# Fitting a minibinder to an ArsR/SmtB transcription factor

The target was an ArsR/SmtB family metalloregulator from an Omnitrophica bacterium: MKIKKARQILKSFADDTRLRIINLLNKQELNVTELCEVLQSNQSNVSKHLARLRLTGVVGDKREGLNVYYCLMKPNNKAHQELLNSITVGLADLETFKRDLEMLKELKKSAKTKVTRKGSDKK

The starting design was a 91-residue minibinder: SLLWRLYKIAKNAKNKDEARDKIRKAVRKHVKKSGEDLEQVIVAVEDFLLNYGDGVEFDSEEDMQKKFKQFLKDQLELDDDDVEDILKDLV

A model of the two together, with the target as the first chain:
Amino acid sequence: MKIKKARQILKSFADDTRLRIINLLNKQELNVTELCEVLQSNQSNVSKHLARLRLTGVVGDKREGLNVYYCLMKPNNKAHQELLNSITVGLADLETFKRDLEMLKELKKSAKTKVTRKGSDKK
Amino acid sequence: SLLWRLYKIAKNAKNKDEARDKIRKAVRKHVKKSGEDLEQVIVAVEDFLLNYGDGVEFDSEEDMQKKFKQFLKDQLELDDDDVEDILKDLV
């Protein structure tokens, strides 16, 4: 990992919303609507933070028909993995992270009858 | 410029998935970077054209370049050297 990349990754961690996004995506893949619900934030703001995390390779996206799901990227190298682990393991006990995971659990209970379908959605 | 051509690709695509695929192909073909450096250029352009700038009409190529530069600085929080590194491949 080059020093410029390491700096960019570390700077991307220096925001409350981005740390919360990393914690949530460590649990499961989520679309922007689900992130907005848990974070209590609008789509413009969440999309900005996702763009910042995507730029550094911390977050990736997967296409599923018309839906986009975000995920934590698997590190190509140990340095990337250890930087990510400082958040996902080192900060796992943060009260904010625990509350976010509880909210995610409640959101998924409410949506348990919904099925995301590939290529069949109509707008 | 390459950025202007990528904008036209995004406008003419039938949906965002097609736009994303075509943008990735075009950047891979024309930008002499690889690995994470290439992906950074791709992601910056994708987020600018398909998310931040979705539905935006630019007055000119110069207007778009100015707004793209501002997007890299303000939304992506890049310093001047990182901004220039991305711009040099696209402008």

The site was mostly helical and rich in positive charge. On the target, Lys2, Lys4, Lys5, Arg7, Gln8 and Lys11 lay near the N-terminus, with Arg18 further along. Another helix presented Lys48, Ala51, Arg52, Arg54 and Leu55, and strands supplied Asp61 and Arg63.

All structures and binding outcomes here came from computation rather than experiment. Each mutant was compared with the baseline, meaning the best design up to that point, and swaps are named by binder position.

## The edges of the site and the loop after helix 4

The first mutant, D85E, lengthened an aspartate in binder helix 5 that formed a salt bridge with the target's Lys4. It was predicted to impair binding. Glu85 found no stable partner, and the binder's Arg20 and Asp37 lost their bridges to the target's Asp61 and Lys2. The charge was unchanged, so the longer side chain may have positioned it less well.

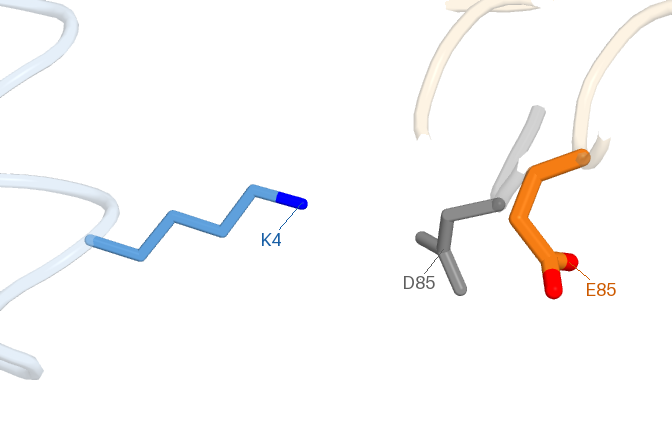
D85E beside target Lys4, with the old side chain in gray, the new one in orange and target residues in blue. In every panel, a dashed line is a polar contact in that particular model; the discussion ignores those that don't recur across predictions.

D17Q neutralized a helix 2 residue that only grazed the target's Arg63. The result was a predicted loss. Gln17 also grazed Arg63, while binder Asp37 and Asp47 lost their bridges to target Lys2 and Arg54. Weaker attraction to a basic surface was plausible, though the local contacts explained little.

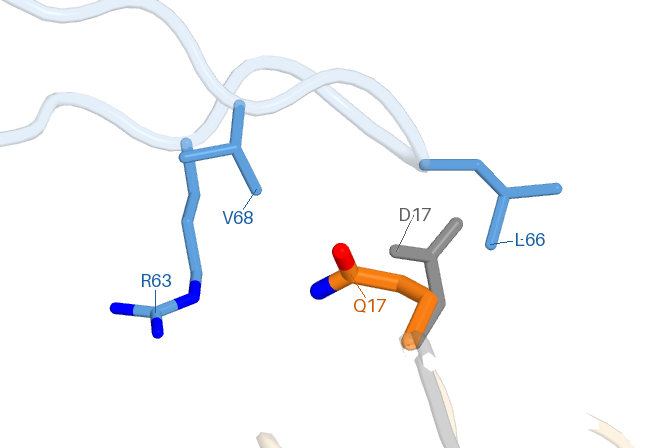
D17Q near target Arg63, Leu66 and Val68, with the old binder laid onto the new pose.

R20D+L76S+E77H replaced an arginine paired with the target's Asp61, a leucine resting on its Ala51 and Leu55, and a glutamate paired with its Arg18. The combination was predicted to be deleterious. The binder docked differently: Asp20 brushed target Arg52, Ser76 had no lasting contact, and His77 lay against Arg54 and Leu55, hydrogen bonding to the Arg54 backbone. Losing either hydrophobic packing or charge pairing could have been responsible.

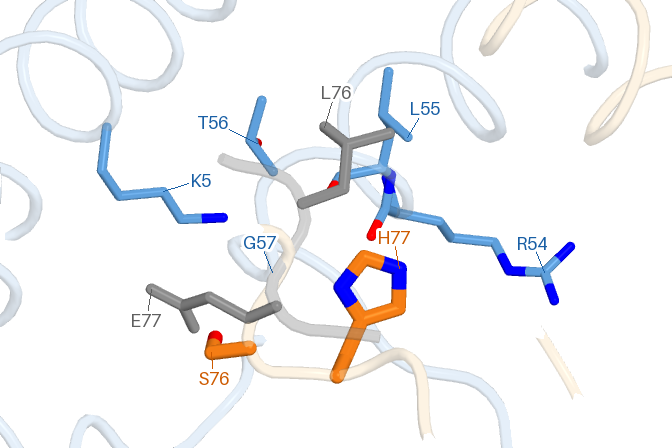
E77H and L76S near target Lys5, Arg54 and Leu55, with the old binder laid onto the new pose.

## Helix 3 and its neighbors

E36D shortened a helix 3 glutamate that leaned against the target's Lys5. This swap was predicted to improve binding, and the mutant became the baseline. Asp36 still leaned on Lys5, so the contacts offered no clear explanation. Perhaps the shorter side chain held its negative charge more favorably near the lysine.

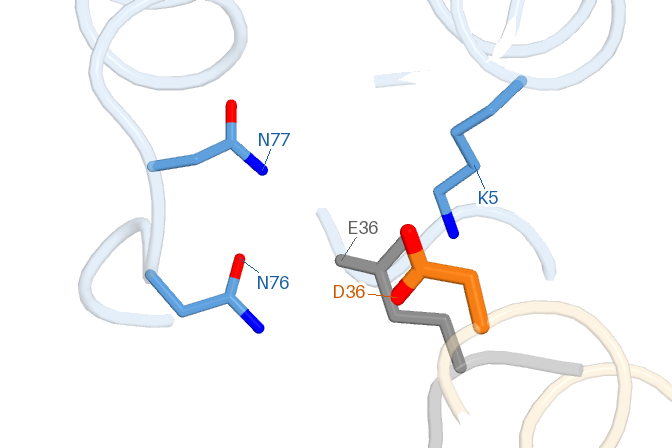
E36D with target Lys5, Asn76 and Asn77.

D85E was then tried on this baseline, again replacing the aspartate bridged to target Lys4. It brought a predicted loss. Glu85 made only glancing contact with Lys4, and binder Asp37 let go of target Lys2, although binder Val43 gained contact with target Leu55. In both backgrounds, glutamate seemed a poorer geometric match than aspartate.

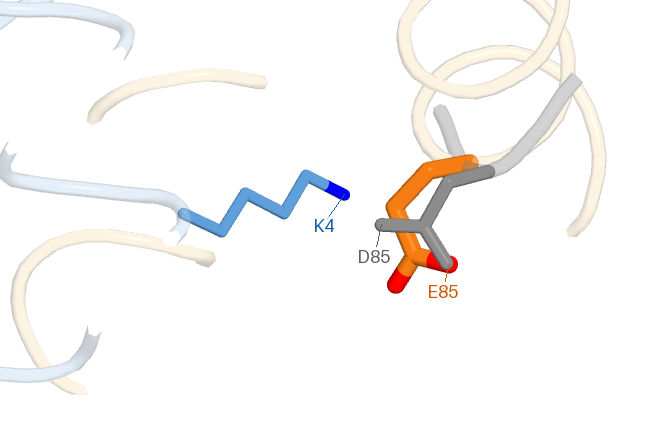
D85E and target Lys4, in the design carrying Asp36.

D17S+D36R+V43P changed an aspartate now bridged to target Arg63, the aspartate against Lys5, and a valine against Arg54. Binding was predicted to be severely impaired. The pose shifted, with Ser17 hydrogen bonding to Arg63, Arg36 lacking a stable partner, and Pro43 touching Arg54 and Leu55. New salt bridges formed from helix 2, but binder Gln40 left target Gln8 and Leu55. Proline tends to disrupt helices and arginine would repel Lys5, so there was more than one suspect.

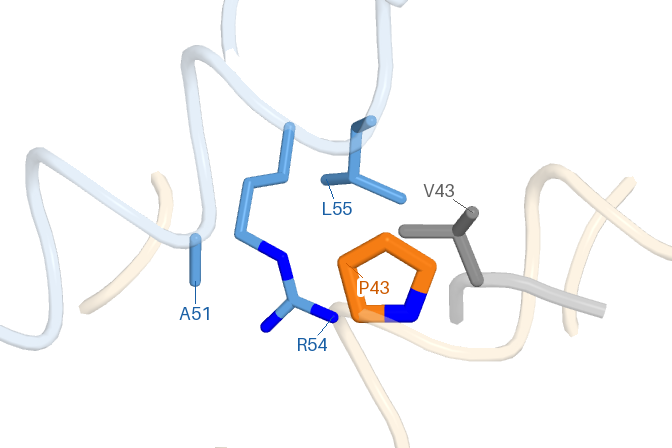
V43P with target Ala51, Arg54 and Leu55.

R20K+D36K+D79N altered the binder's partners for target Asp61, Lys5 and Arg7, respectively. This mutant was predicted to impair binding. Lys20 kept the Asp61 bridge, and Lys36 stayed against Lys5 while hydrogen bonding to the target's Asn76. Asn79, however, scarcely reached Arg7. Making the binder more positive probably suited this basic site poorly, though no swap was isolated.

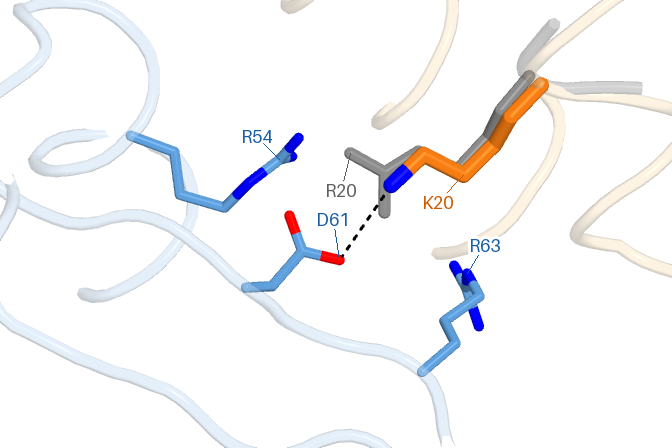
R20K with target Arg54, Asp61 and Arg63.

## Helix 4, the loop and the surface around Leu55

K69R exchanged a helix 4 lysine that had no consistent contact with the target. It was predicted to be neutral, and the baseline stayed. Arg69 made no lasting contact either, as might be expected for a conservative swap outside the interface.

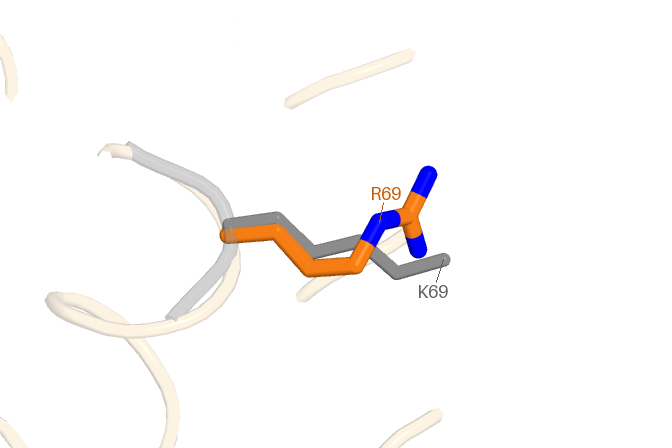
K69R, with no target residue close enough to be drawn.

D37Q+A44W+D79W replaced the aspartates bridged to target Lys2 and Arg7, plus an alanine just within reach of Leu55. The predicted loss was large. The complex could not be modelled with confidence, leaving the new contacts unknown. Lost charge and crowding by the tryptophans were both possible causes.

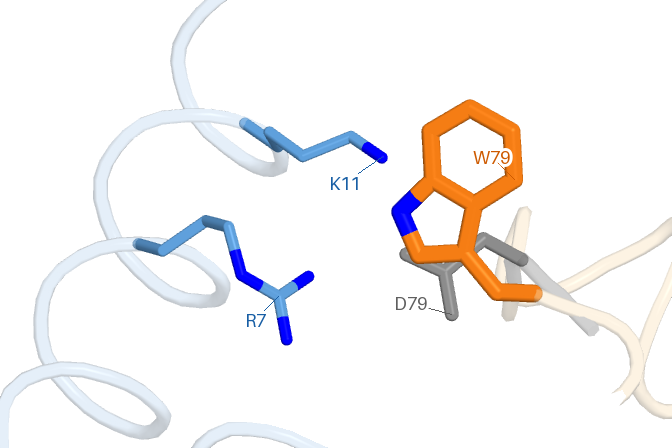
D79W near target Arg7 and Lys11, with the mutant laid onto the earlier design's pose.

D79F changed only the loop aspartate bridged to target Arg7. It was predicted to be strongly deleterious. Phe79 settled against Arg7 and Lys11, and binder Gln75 lost contact with target Lys48. Aromatic packing apparently could not replace the salt bridge, which also fit the earlier mutants carrying asparagine or tryptophan here.

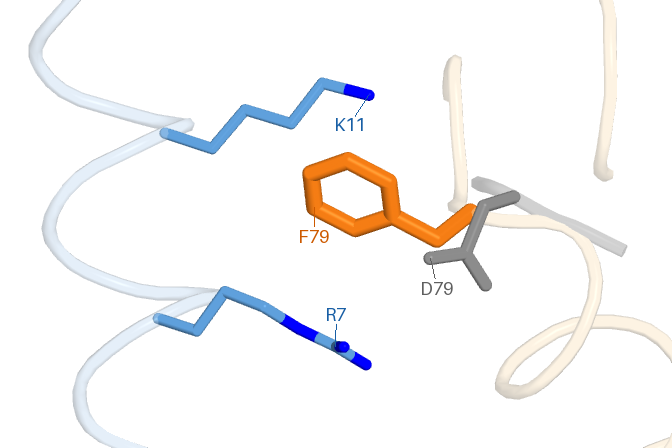
D79F with target Arg7 and Lys11.

D37E+V43L+L78W enlarged the residues contacting target Lys2, Arg54 and Leu55, respectively. Together they gave a large predicted loss. Glu37 kept the Lys2 bridge and Leu43 touched both Arg54 and Leu55, but Trp78 found no stable contact. Binder Gln40 traded its packing against Leu55 for a backbone hydrogen bond, and binder Arg20 lost target Asp61. The added bulk may have disturbed the fit around Leu55.

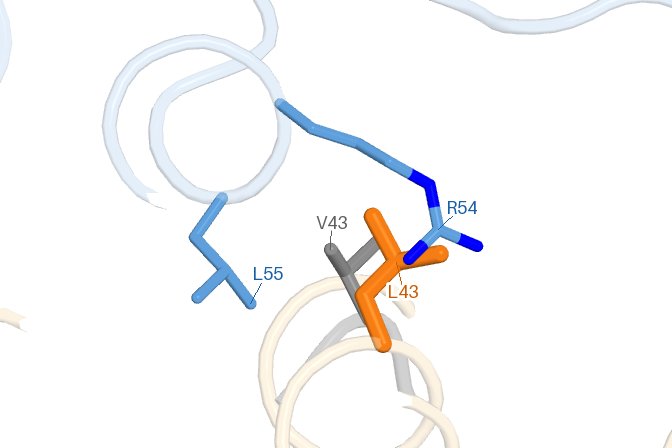
V43L with target Arg54 and Leu55.

Q40M+E46Q+L78I replaced a glutamine that hydrogen bonded to target Gln8 and touched Leu55, a glutamate bridged to Arg54, and the loop leucine against Leu55. These swaps were predicted to impair binding greatly. Met40 and Ile78 still touched Leu55, but the Gln8 bond disappeared and Gln46 offered Arg54 only a hydrogen bond. Binder Leu76 also slipped off target Ala51. Weaker polar pairing or altered packing might have been to blame.

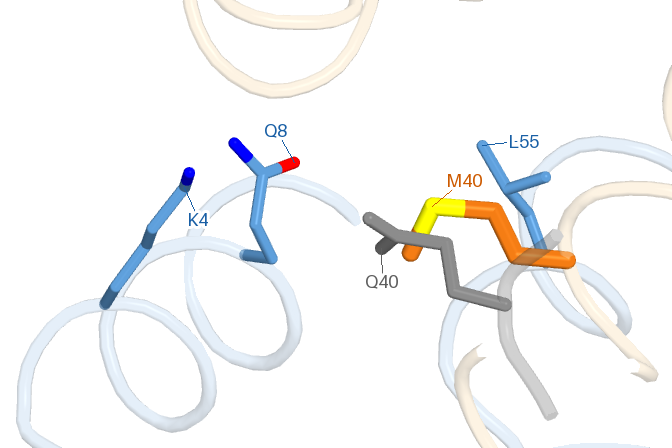
Q40M with target Lys4, Gln8 and Leu55.

## The target's Arg7, Arg18 and Arg52

E77P replaced the loop glutamate that, in this baseline, bridged both Arg18 and Arg52 of the target. A large predicted loss followed, and no reliable binding pose emerged. Proline removed the charge and restricted the backbone, and either could have unsettled the loop.

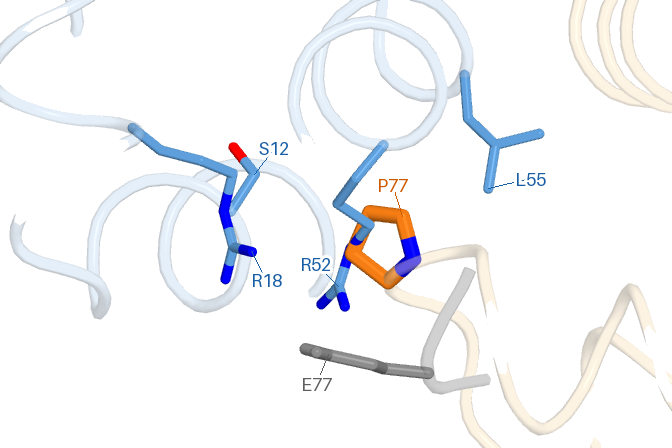
E77P near target Arg18, Arg52 and Leu55, with the mutant laid onto the earlier design's pose.

D82K reversed the charge of a helix 5 residue that bridged target Arg7 and hydrogen bonded to Gln8. The swap was predicted to be highly deleterious. Where the binder sat became uncertain, but repulsion between the new lysine and the target's Lys4 and Arg7 was a likely cause.

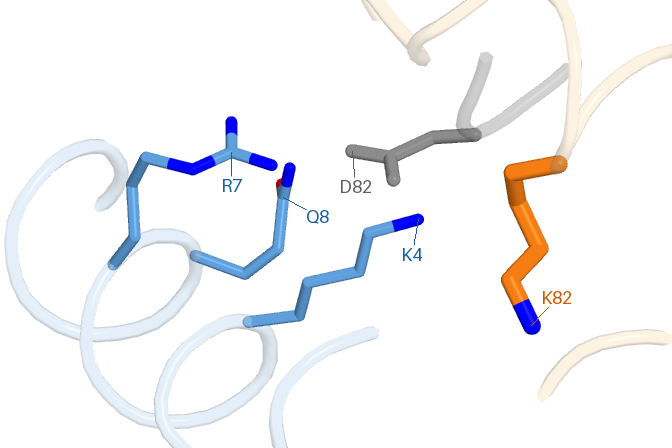
D82K with target Lys4, Arg7 and Gln8.

E77N put a neutral amide in place of the glutamate paired with target Arg18 and Arg52. It was predicted to impair binding, though less than proline had. Asn77 only skimmed Arg52, while binder Leu76 lost target Leu55 and binder Arg20 lost target Asp61. Histidine, proline and asparagine all lacked glutamate's negative charge, suggesting that it mattered here.

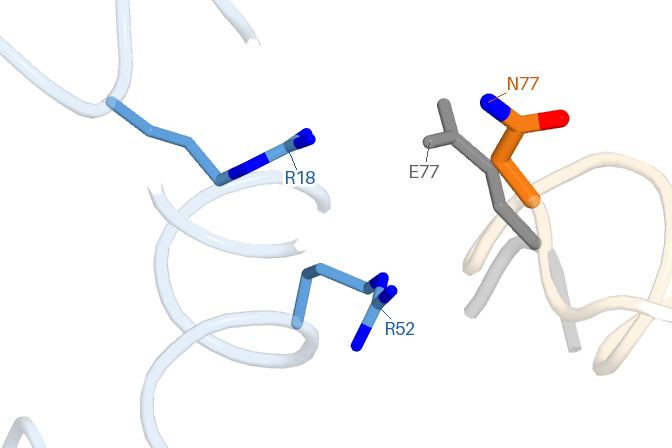
E77N with target Arg18 and Arg52.

## The target's Gln8, Lys48 and Arg54

Q40E+D47E+Q75D changed the glutamine touching target Gln8 and Leu55, an aspartate that lay against Ala51 and bridged Arg54, and a glutamine against Lys48. The mutant gave a large predicted gain and became the baseline. Glu40 exchanged the Gln8 hydrogen bond for a salt bridge with target Lys4 while staying against Leu55. Glu47 and Asp75 kept their predecessors' contacts, and binder Val43 gained contact with Leu55. The new bridge and the extra negative charge probably helped, but the credit could not be divided among the swaps.

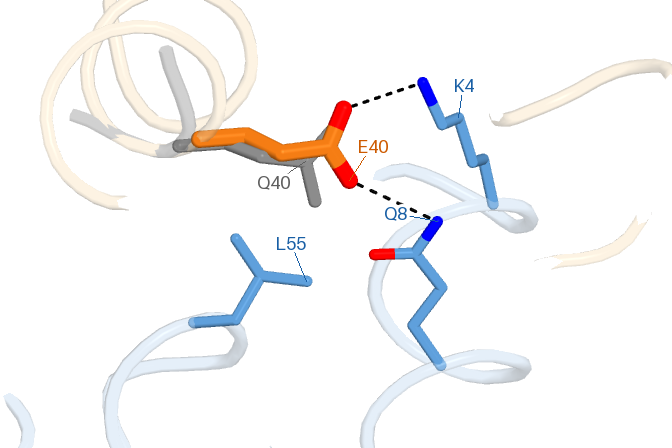
Q40E with target Lys4, Gln8 and Leu55.

## What this target wants from a binder

The best design overall carried E36D+Q40E+D47E+Q75D. It showed a large predicted gain over the start, with a confidently modelled interface.

Its sequence was: SLLWRLYKIAKNAKNKDEARDKIRKAVRKHVKKSGDDLEEVIVAVEEFLLNYGDGVEFDSEEDMQKKFKQFLKDDLELDDDDVEDILKDLV

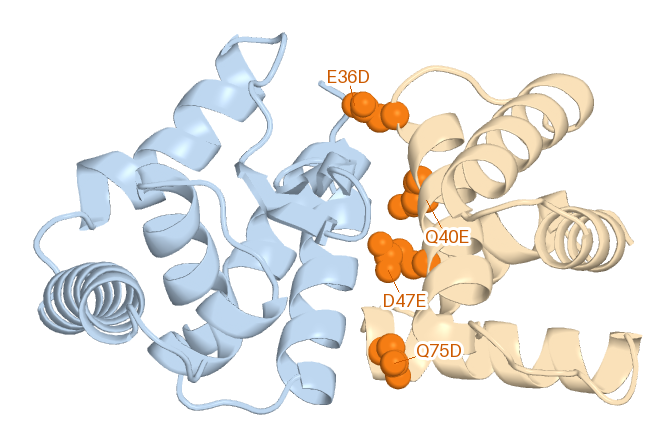
The final complex, with the target in pale blue, the binder in pale orange and side chains that differ from the start as orange spheres.

The predictions favored an acidic binder face around a compact hydrophobic center. In that center, binder Val43, Leu76 and Leu78 covered target Leu55, with Leu76 also reaching Ala51. Their roles rested on contacts and combined swaps, since none was changed alone.

Single swaps gave the clearest support to binder Glu77 facing target Arg18, Asp79 facing Arg7 and Lys11, and Asp82 facing Arg7 and Gln8. Length mattered too: aspartate was favored over glutamate at binder positions 36 and 85, opposite target Lys5 and Lys4. In the final model, binder Asp17, Asp37 and Glu40 paired with target Arg63, Lys2 and Lys4. Binder Glu46 and Glu47 engaged target Arg54, and Asp75 lay against Lys48. Binder Arg20 supplied a positive partner for the target's Asp61.

The predictions argued against neutralizing or reversing the binder's interface acids, and against an aromatic ring at position 79 or proline at 77. More tentatively, they disfavored proline within helix 3 and extra bulk around the target's Leu55.